User: The target is an exonuclease domain-containing protein from Lachnospiraceae: MIGLFIIWGMKKLHYGLLDIEMTCDGKQENGKFIDDGRMKRSQREIISVGFVVCDDKYNIKNRYYSFVKPVHNTTITTYCEKLTGITQADVNCGKKCNNAFRDINEMCKRYSIDYIFTFGNADNLGIMYSAKWNRKEKEKVDNLYIIAKKIIDVRPTILKAINCKNYRKSPGLFKIAERLNVKIKGEQHNALNDAVLLYGVCRELNIQMSI

The starting minibinder is: MRVEYKLYEENGARVLEIILIGEGREPERYFQIFSSDDFDDPFDDDLIEEIVEVFRLFLEWFLRQ

Computed backbone of the complex, before any changes:
């Protein structure tokens, strides 16, 4: 009976945490970034991806960061560079989107990751739009879809855990992390740093996908 | 196979729910997109059509696996 017990009960859970940065454009006035609609969300593409692997006790096991080449709107605007810190040179040396996501999928296989957390809907939508544009340019997209399939938007779960009553006018990830005394290093515009920030928030709130 | 959607309100936000319907006994898959200050009242017909299109492309890929 002990052998049967070992088979059923000893699988160790790991989570992924993912953030992306995308192409964008807009207006900068009085030090503020204003999305004035000049680049539709459907025209935006992934230009960097950050990924964190942790176990279900929230011990970090691995990290990943890559710049990504856009294929549709390939120019990095001044607005985008100032907002994200990502330059034209960064993306020109970046990986094809499917290759960056292949690296992430290999990590998911290594750690048996079934769940990838994101904060909000924009990451999954960004993957879907990038897949569309890559397909139109005859690029492979299988790894984009494999990762998108594993994504769970944990923003509603986090907002519920902090007793936020209005999800439309909720605090952003950085403000939530401040309220939870999660240590914040670097700027918010780096996808790996933002994935680590999400990790810290999920750790403090003990977000779990157990059934 | 098809992609359907619903619009409703939840916790003060407008919600666009994308519903992926495959063939046979495959479980339906749901994606909720909440409106926010960064995603104002965005669910006009053009935006919904763009979102439905990219999820239809995903569903086509998924069913070929």
């Amino acid at each position: 009976m002990i052998g049967l017990f070992i088979i059923w009960g000893m699988k160790k859970l790991h989570y992924g945490l993912l953030d992306i940065e995308m192409t964008c454009d807009g207006k900068q006035e009085n030090g503020k970034f204003i999305d004035d609609g000049r680049m539709k969300r459907s025209q935006r593409e992934i230009i960097s991806v950050g990924f964190v692997v942790c176990d279900d006790k929230y011990n970090i096991k691995n990290r990943y960061y890559s710049f990504v080449k856009p294929v549709h709107n390939t120019t990095i605007t001044t607005y985008c560079e100032k907002l994200t810190g990502i330059t034209q040179a960064d993306v020109n040396c970046g990986k094809k989107c499917n290759n960056a996501f292949r690296d992430i999928n290999e990590m998911c296989k290594r750690y048996s990751i079934d769940y990838i957390f994101t904060f909000g809907n924009a990451d999954n939508l960004g993957i879907m739009y990038s897949a569309k544009w890559n397909r139109k340019e005859k690029e492979k997209v299988d790894n984009l879809y494999i990762i998108a399939k594993k994504i769970i938007d944990v923003r509603p779960t986090i907002l519920k855990a902090i007793n936020c009553k209005n999800y439309r006018k909720s605090p952003g990830l950085f403000k939530i992390a401040e309220r939870l005394n999660v240590k914040i290093k670097g700027e918010q515009h780096n996808a790996l740093n933002d994935a680590v920030l999400l990790y810290g928030v999920c750790r403090e709130l003990n977000i779990q996908m157990s059934i | 196979m098809r992609v359907e959607y619903k619009l409703y309100e939840e916790n003060g936000a407008r919600v666009l729910e994308i519903i992926l319907i495959g063939e046979g006994r495959e479980p339906e898959r749901y994606f909720q997109i909440f409106s926010s200050d960064d995603f104002d009242d965005p669910f006009d017909d053009d935006l919904i059509e763009e979102i439905v299109e990219v999820f239809r492309l995903f569903l086509e890929w998924f069913l070929r696996q």

Where does it sit?

Model: All structures and binding effects here are computed, not measured. The binder's helix lies against target Met128, Lys132, Tyr145 and Lys149, while its strands and loops reach target Asn121, Tyr167 and Arg168. Each variant mutates the working design, the best binder so far.

User: What do p.Gly12Leu, p.Ala13Leu and p.Ile51Gln do?

Model: Binder loop residue Gly12 grazes target Asn166 and Arg168, Ala13 meets target Tyr167 and Arg168, and helical Ile51 touches target Leu125. The variant ranks far worse. Gln51 retains its contact, but binder Asn11 loses its backbone hydrogen bond to target Tyr167. The leucines may crowd the loop.

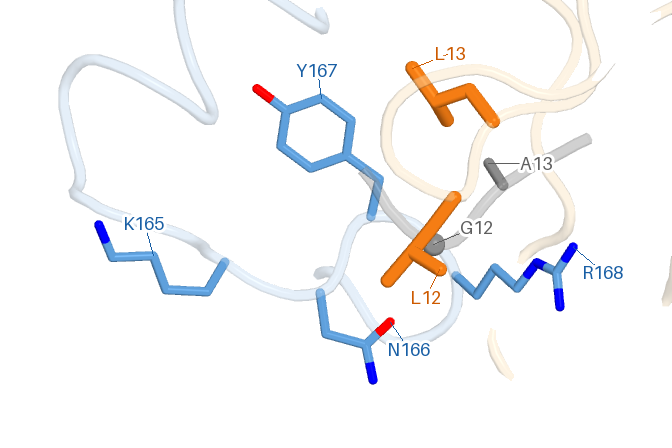
Mutations p.Gly12Leu and p.Ala13Leu near target Tyr167 and Arg168, with old side chains gray, new ones orange and target residues blue. The close-ups each come from a single predicted structure, whose polar contacts are dashed; the text goes by what most predictions agree on, which may be fewer bonds.

User: And p.Arg14Leu with p.Phe58Trp?

Model: Binder Arg14 has no lasting contact, while helical Phe58 nestles among target Met128, Tyr145 and Lys149. Predicted affinity decreases. Trp58 adds a hydrogen bond to target Tyr145's backbone, but strand contacts rearrange, perhaps to accommodate the larger ring.

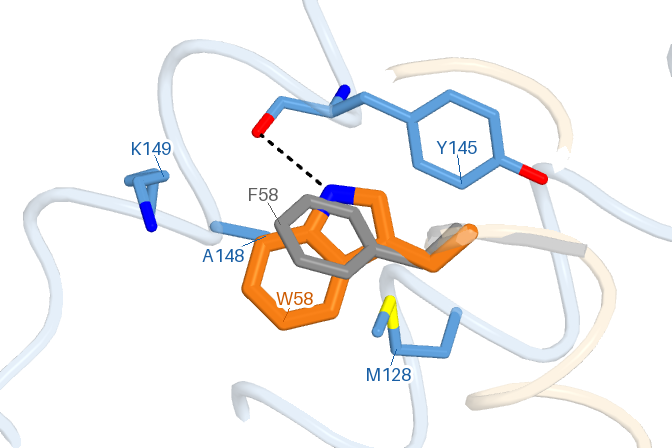
Mutation p.Phe58Trp beside target Met128, Tyr145, Ala148 and Lys149.

User: What about p.Asp37Glu, p.Glu53Lys and p.Val54Arg?

Model: Binder Asp37 pairs backbones with target Arg168, Glu53 has no steady partner, and Val54 rests against target Met128, Tyr129 and Lys132. The predicted loss is large. No reliable pose emerges, though two new positive side chains near target Lys132 could be repelled.

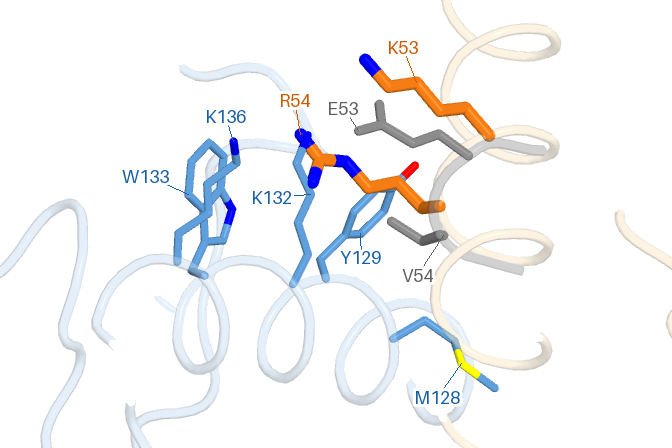
Mutations p.Val54Arg and p.Glu53Lys overlaid on the earlier pose, near target Tyr129 and Lys132.

User: How do p.Ile33Val and p.Phe34Tyr fare?

Model: On the binder's third strand, Ile33 touches target Asn121 and Leu125, and Phe34 touches target Pro156 and Tyr167. The ranking hardly moves. Val33 only grazes target Asn121, while Tyr34 keeps both partners, suggesting either aromatic ring suits.

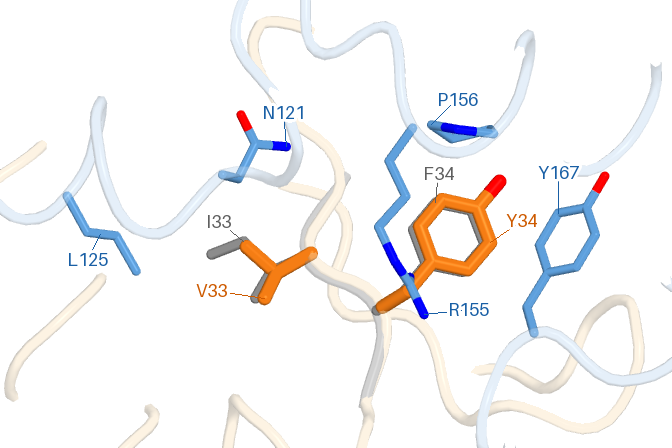
Mutations p.Ile33Val and p.Phe34Tyr with target Asn121, Pro156 and Tyr167.

User: And p.Ile33Trp, p.Asp37Glu and p.Trp61Ile?

Model: Binder Ile33 and Asp37 start as described, and helical Trp61 hydrogen-bonds to target Asp142 while covering Tyr145 and Ile146. This variant underperforms in silico. Trp33 reaches target Pro156 and Tyr167, Glu37 disengages, and Ile61 meets target Arg135 and Tyr145. Losing the indole's hydrogen bond may contribute.

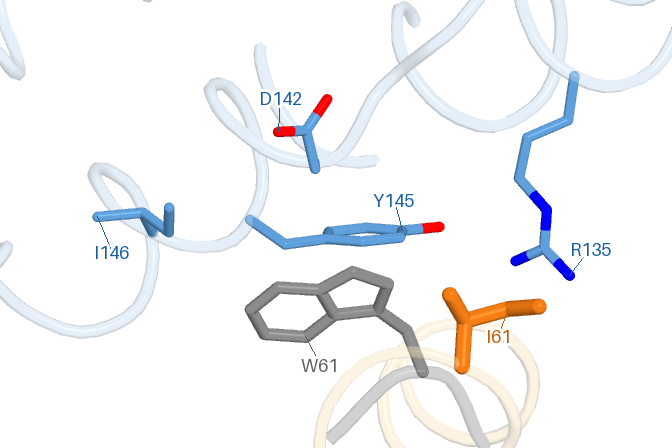
Mutation p.Trp61Ile among target Arg135, Asp142, Tyr145 and Ile146.

User: What happens with p.Gln32Met and p.Leu57Ala?

Model: Binder Gln32 skims target Asn121 and Asp153, and helical Leu57 leans on target Lys132 and Arg135. The pair ranks worse. Met32 contacts target Asn121 and Leu125, but the binder shifts. Alanine is probably too short to cover the hydrocarbon stems of that lysine and arginine.

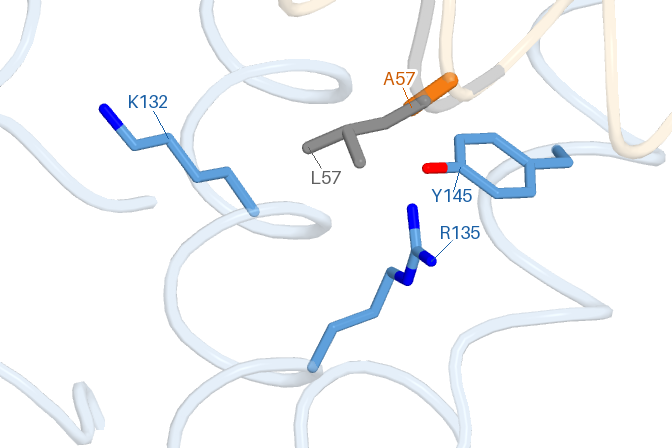
Mutation p.Leu57Ala near target Lys132, Arg135 and Tyr145.

User: And p.Glu60Lys with p.Trp61His?

Model: Binder Glu60 brushes target Arg135, and Trp61 bonds to target Asp142. Predicted affinity falls sharply. His61 still touches target Asp142 and Tyr145, without the hydrogen bond, and the pose moves. A smaller ring may anchor poorly, and target Arg135 may repel Lys60.

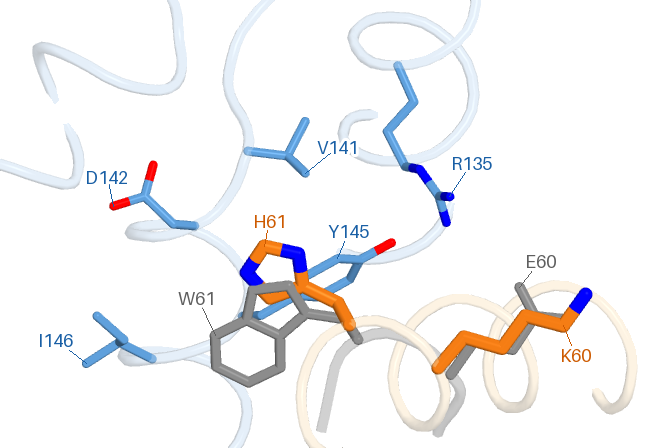
Mutations p.Glu60Lys and p.Trp61His near target Arg135, Asp142 and Tyr145.

User: What about p.Ile33Leu and p.Phe62Arg?

Model: Binder Ile33 contacts target Asn121 and Leu125, and helical Phe62 contacts target Lys149. This variant ranks better and becomes the working design. Leu33 keeps only target Asn121, and Arg62 has no steady partner. The benefit may be indirect: binder Tyr30 now hydrogen-bonds to target Ala148's backbone, and binder Phe31 meets target Asn121.

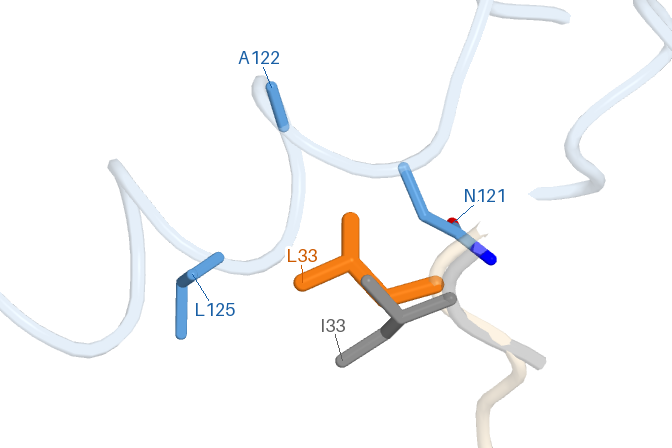
Mutation p.Ile33Leu beside target Asn121, Ala122 and Leu125.

User: How about p.Phe31Pro, p.Ser35Thr and p.Glu50Asp?

Model: Binder Phe31 touches target Asn121 and Asn124, Ser35 grazes target Tyr167 and Arg168, and Glu50 bonds with target Lys40 and Ser42. Predicted affinity is essentially unchanged. Asp50 preserves those bonds, and Thr35 hydrogen-bonds to target Arg155, possibly offsetting the contacts Pro31 loses.

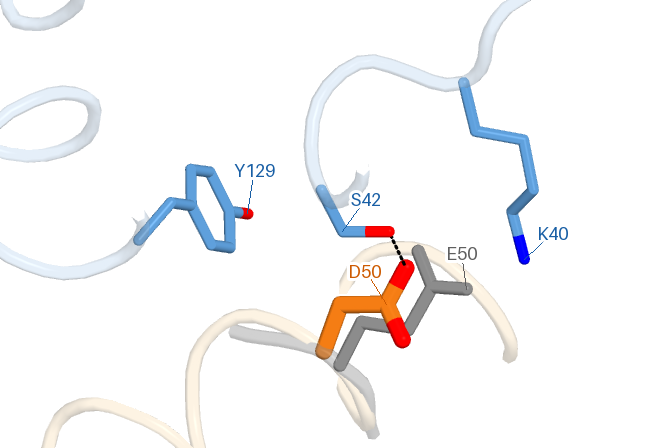
Mutation p.Glu50Asp with target Lys40, Ser42 and Tyr129.

User: And p.Gln32Lys, p.Leu47His and p.Phe58Pro?

Model: Binder Gln32's backbone bonds to target Asn121, Leu47 skims target Tyr129, and Phe58 sits against target Met128, Tyr145 and Lys149. The variant underperforms badly in silico. Its placement is uncertain, but proline plausibly disrupts the helix while removing an aromatic anchor.

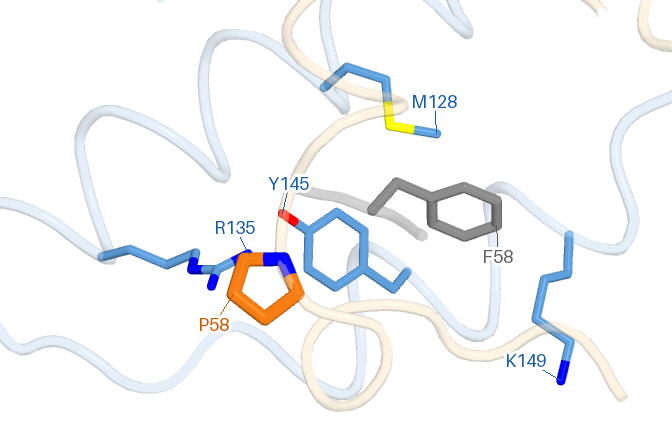
Mutation p.Phe58Pro superimposed on the earlier pose, near target Met128 and Tyr145.

User: What do p.Asp41Ile, p.Glu53Asp and p.Phe58Met do?

Model: In the working design, Asp41 and Glu53 form salt bridges with target Arg41 and Lys132 respectively, and Phe58 has its usual partners. A large predicted loss follows. Both bridges vanish, and Met58 misses target Lys149, so lost charge pairing and reduced packing could both matter.

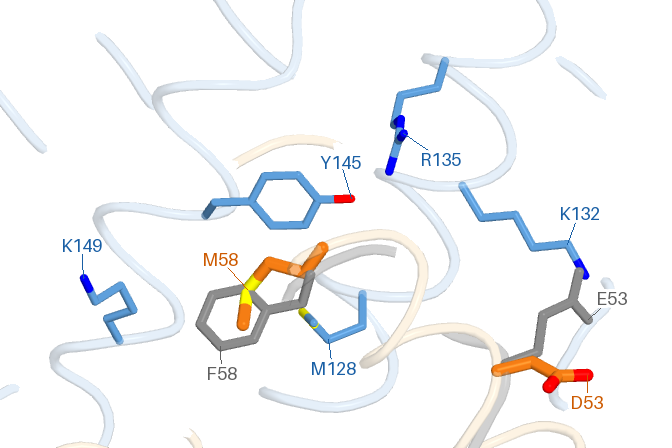
Mutations p.Phe58Met and p.Glu53Asp near target Met128, Lys132 and Lys149.

User: And p.Val54Trp with p.Trp61Arg?

Model: Binder Val54 fits against target Met128, Tyr129 and Lys132, while Trp61 spans target Asp142, Tyr145, Ile146 and Lys149. The pair ranks far worse. There is no dependable pose to inspect, but tryptophan may overfill valine's space, and arginine may replace the indole poorly.

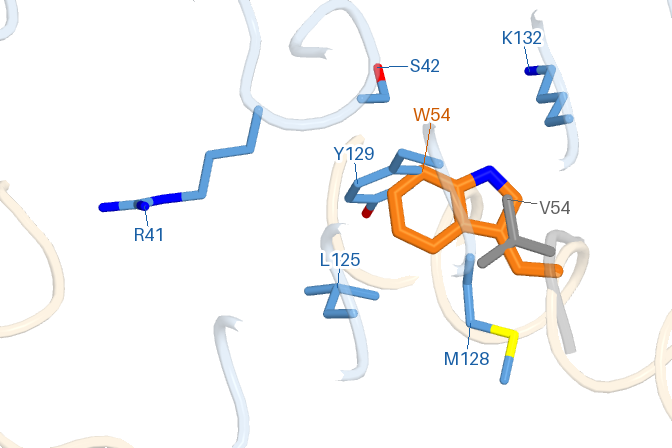
Mutation p.Val54Trp placed on the earlier pose, beside target Met128, Tyr129 and Lys132.

User: What about p.Asp40Thr, p.Leu47Phe and p.Glu50Gly?

Model: Binder loop residue Asp40 pairs with target Arg168, Leu47 grazes target Tyr129, and Glu50 bonds with target Lys40 and Ser42. The variant outperforms the working design in silico and replaces it. Thr40 hydrogen-bonds to target Asp35 and Gly37's backbone, while Phe47 makes only glancing contact. The backbones of binder Gly50 and Ile51 bond to target Tyr129. Neutral threonine probably suits that acidic loop, and glycine may let the tyrosine approach, but neither effect is isolated.

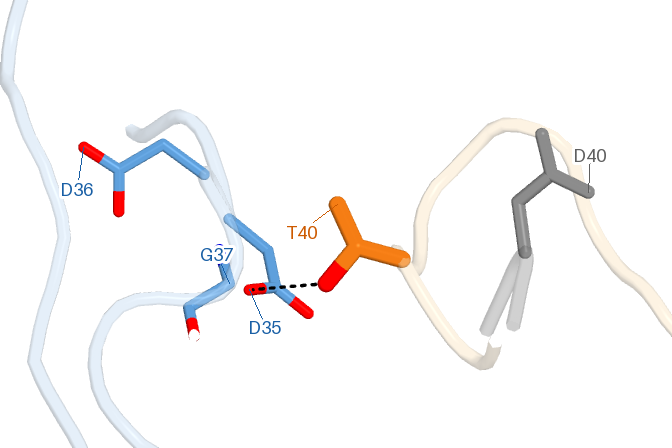
Mutation p.Asp40Thr near target Asp35, Asp36 and Gly37, with the old binder overlaid on the new pose.

User: How do p.Ser36Gln and p.Phe55Ile fare?

Model: Binder Ser36 brushes target Arg168, and helical Phe55 touches target Met128. The ranking stays about level. Ile55 loses contact, while Gln36 reaches target Arg155 and binder Tyr30 covers target Met128, perhaps compensating.

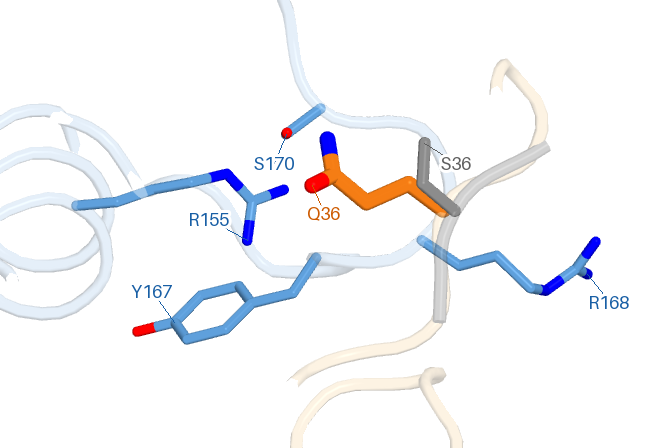
Mutation p.Ser36Gln near target Arg155, Tyr167 and Arg168.

User: And p.Arg14Pro, p.Ser35Thr and p.Phe58Trp?

Model: Binder Arg14 lacks a steady partner, Ser35 skims target Tyr167 and Arg168, and Phe58 meets target Met128, Tyr145 and Lys149. Predicted affinity decreases. Pro14 touches target Arg168 and Trp58 again bonds to target Tyr145, but binder Phe31 and Phe34 lose contacts. Either the bulkier ring or proline in a strand could be responsible.

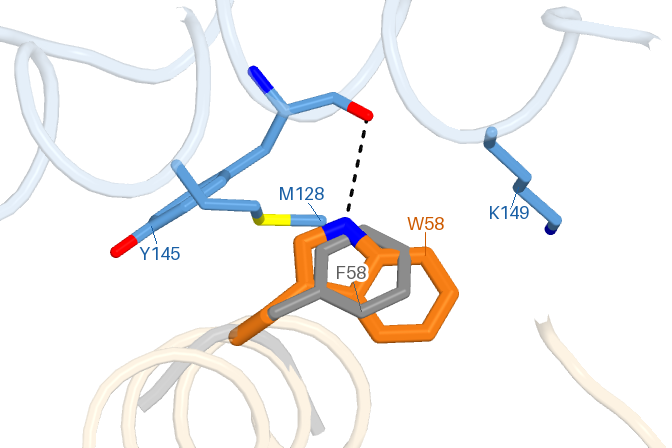
Mutation p.Phe58Trp against target Met128, Tyr145 and Lys149.

User: What about p.Glu10Ile and p.Ser36Asp?

Model: Binder Glu10 makes no lasting contact, and Ser36 grazes target Arg168. There is no clear predicted change. Ile10 meets target Tyr167 and Asp36 forms a salt bridge with target Arg168, but binder Phe31 loses its packing, possibly cancelling these additions.

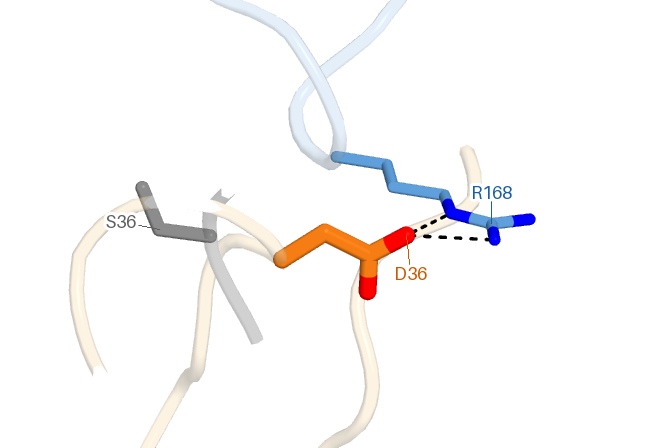
Mutation p.Ser36Asp beside target Arg168.

User: And p.Gly12Asp with p.Phe58Trp?

Model: Binder Gly12's backbone bonds to target Arg168, and Phe58 has the same three partners. This ranks worse. Asp12 touches target Asn166 and Trp58 bonds to target Tyr145, but the pose shifts, breaking binder Asn11's bond to target Tyr167. All three Trp58 variants underperform, suggesting phenylalanine fits better, although each carries other mutations.

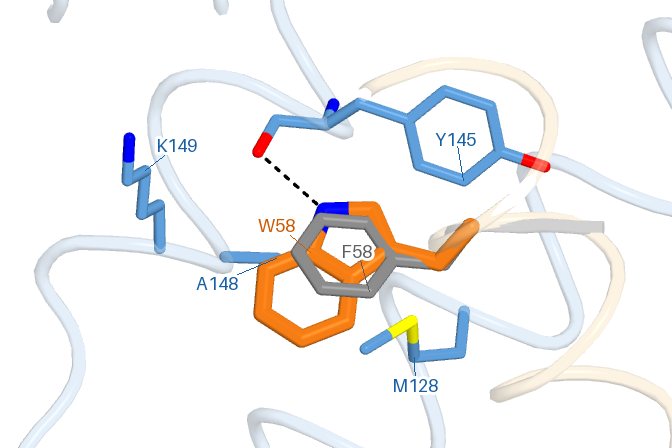
Mutation p.Phe58Trp among target Met128, Tyr145, Ala148 and Lys149.

User: What do p.Asp37Val and p.Phe55Ala do?

Model: Binder Asp37 now holds target Arg168 through both backbone and charge, and Phe55 touches target Met128. The result is a predicted loss. Val37 keeps only the backbone bond, and Ala55 loses contact. Since the Ile55 variant tolerates losing that contact, the missing salt bridge is a plausible cause, though alanine may also loosen the binder's core.

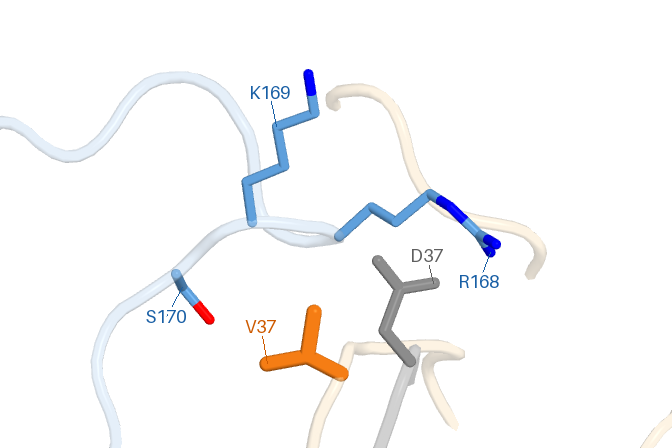
Mutation p.Asp37Val near target Arg168, Lys169 and Ser170.

User: Which design ranks best overall?

Model: The one carrying p.Ile33Leu, p.Phe62Arg, p.Asp40Thr, p.Leu47Phe and p.Glu50Gly, which outperforms the start in silico and has a confidently predicted interface: MRVEYKLYEENGARVLEIILIGEGREPERYFQLFSSDDFTDPFDDDFIEGIVEVFRLFLEWRLRQ

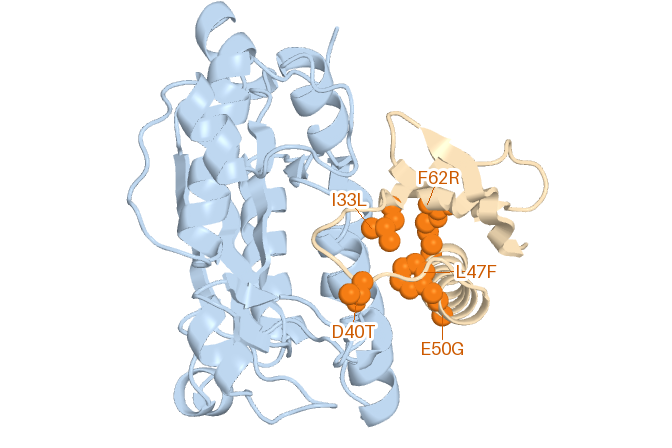
The final complex, with the target pale blue, the binder pale orange and mutated side chains as orange spheres.

User: So what does this target want from a binder?

Model: The predictions favor a hydrophobic helix face with compact Val54, longer Leu57, aromatic Phe58 and Trp61, whose indole bonds to target Asp142. Binder Phe31 and Phe34 add strand packing, with some room for substitution. Small Gly12 and Ala13 appear to help binder Asn11 pair backbones with target Tyr167.

Around these, acidic binder Asp37, Asp41 and Glu53 complement target Arg168, Arg41 and Lys132. Neutral Thr40 seems to suit the target's acidic loop, and Gly50 leaves room beside target Tyr129.

Because mutations come in groups, individual preferences remain inferences. Still, the predictions disfavor bulk or positive charge at binder position 54, shortening Leu57, replacing Phe58 or Trp61, enlarging Gly12, and removing those three salt bridges.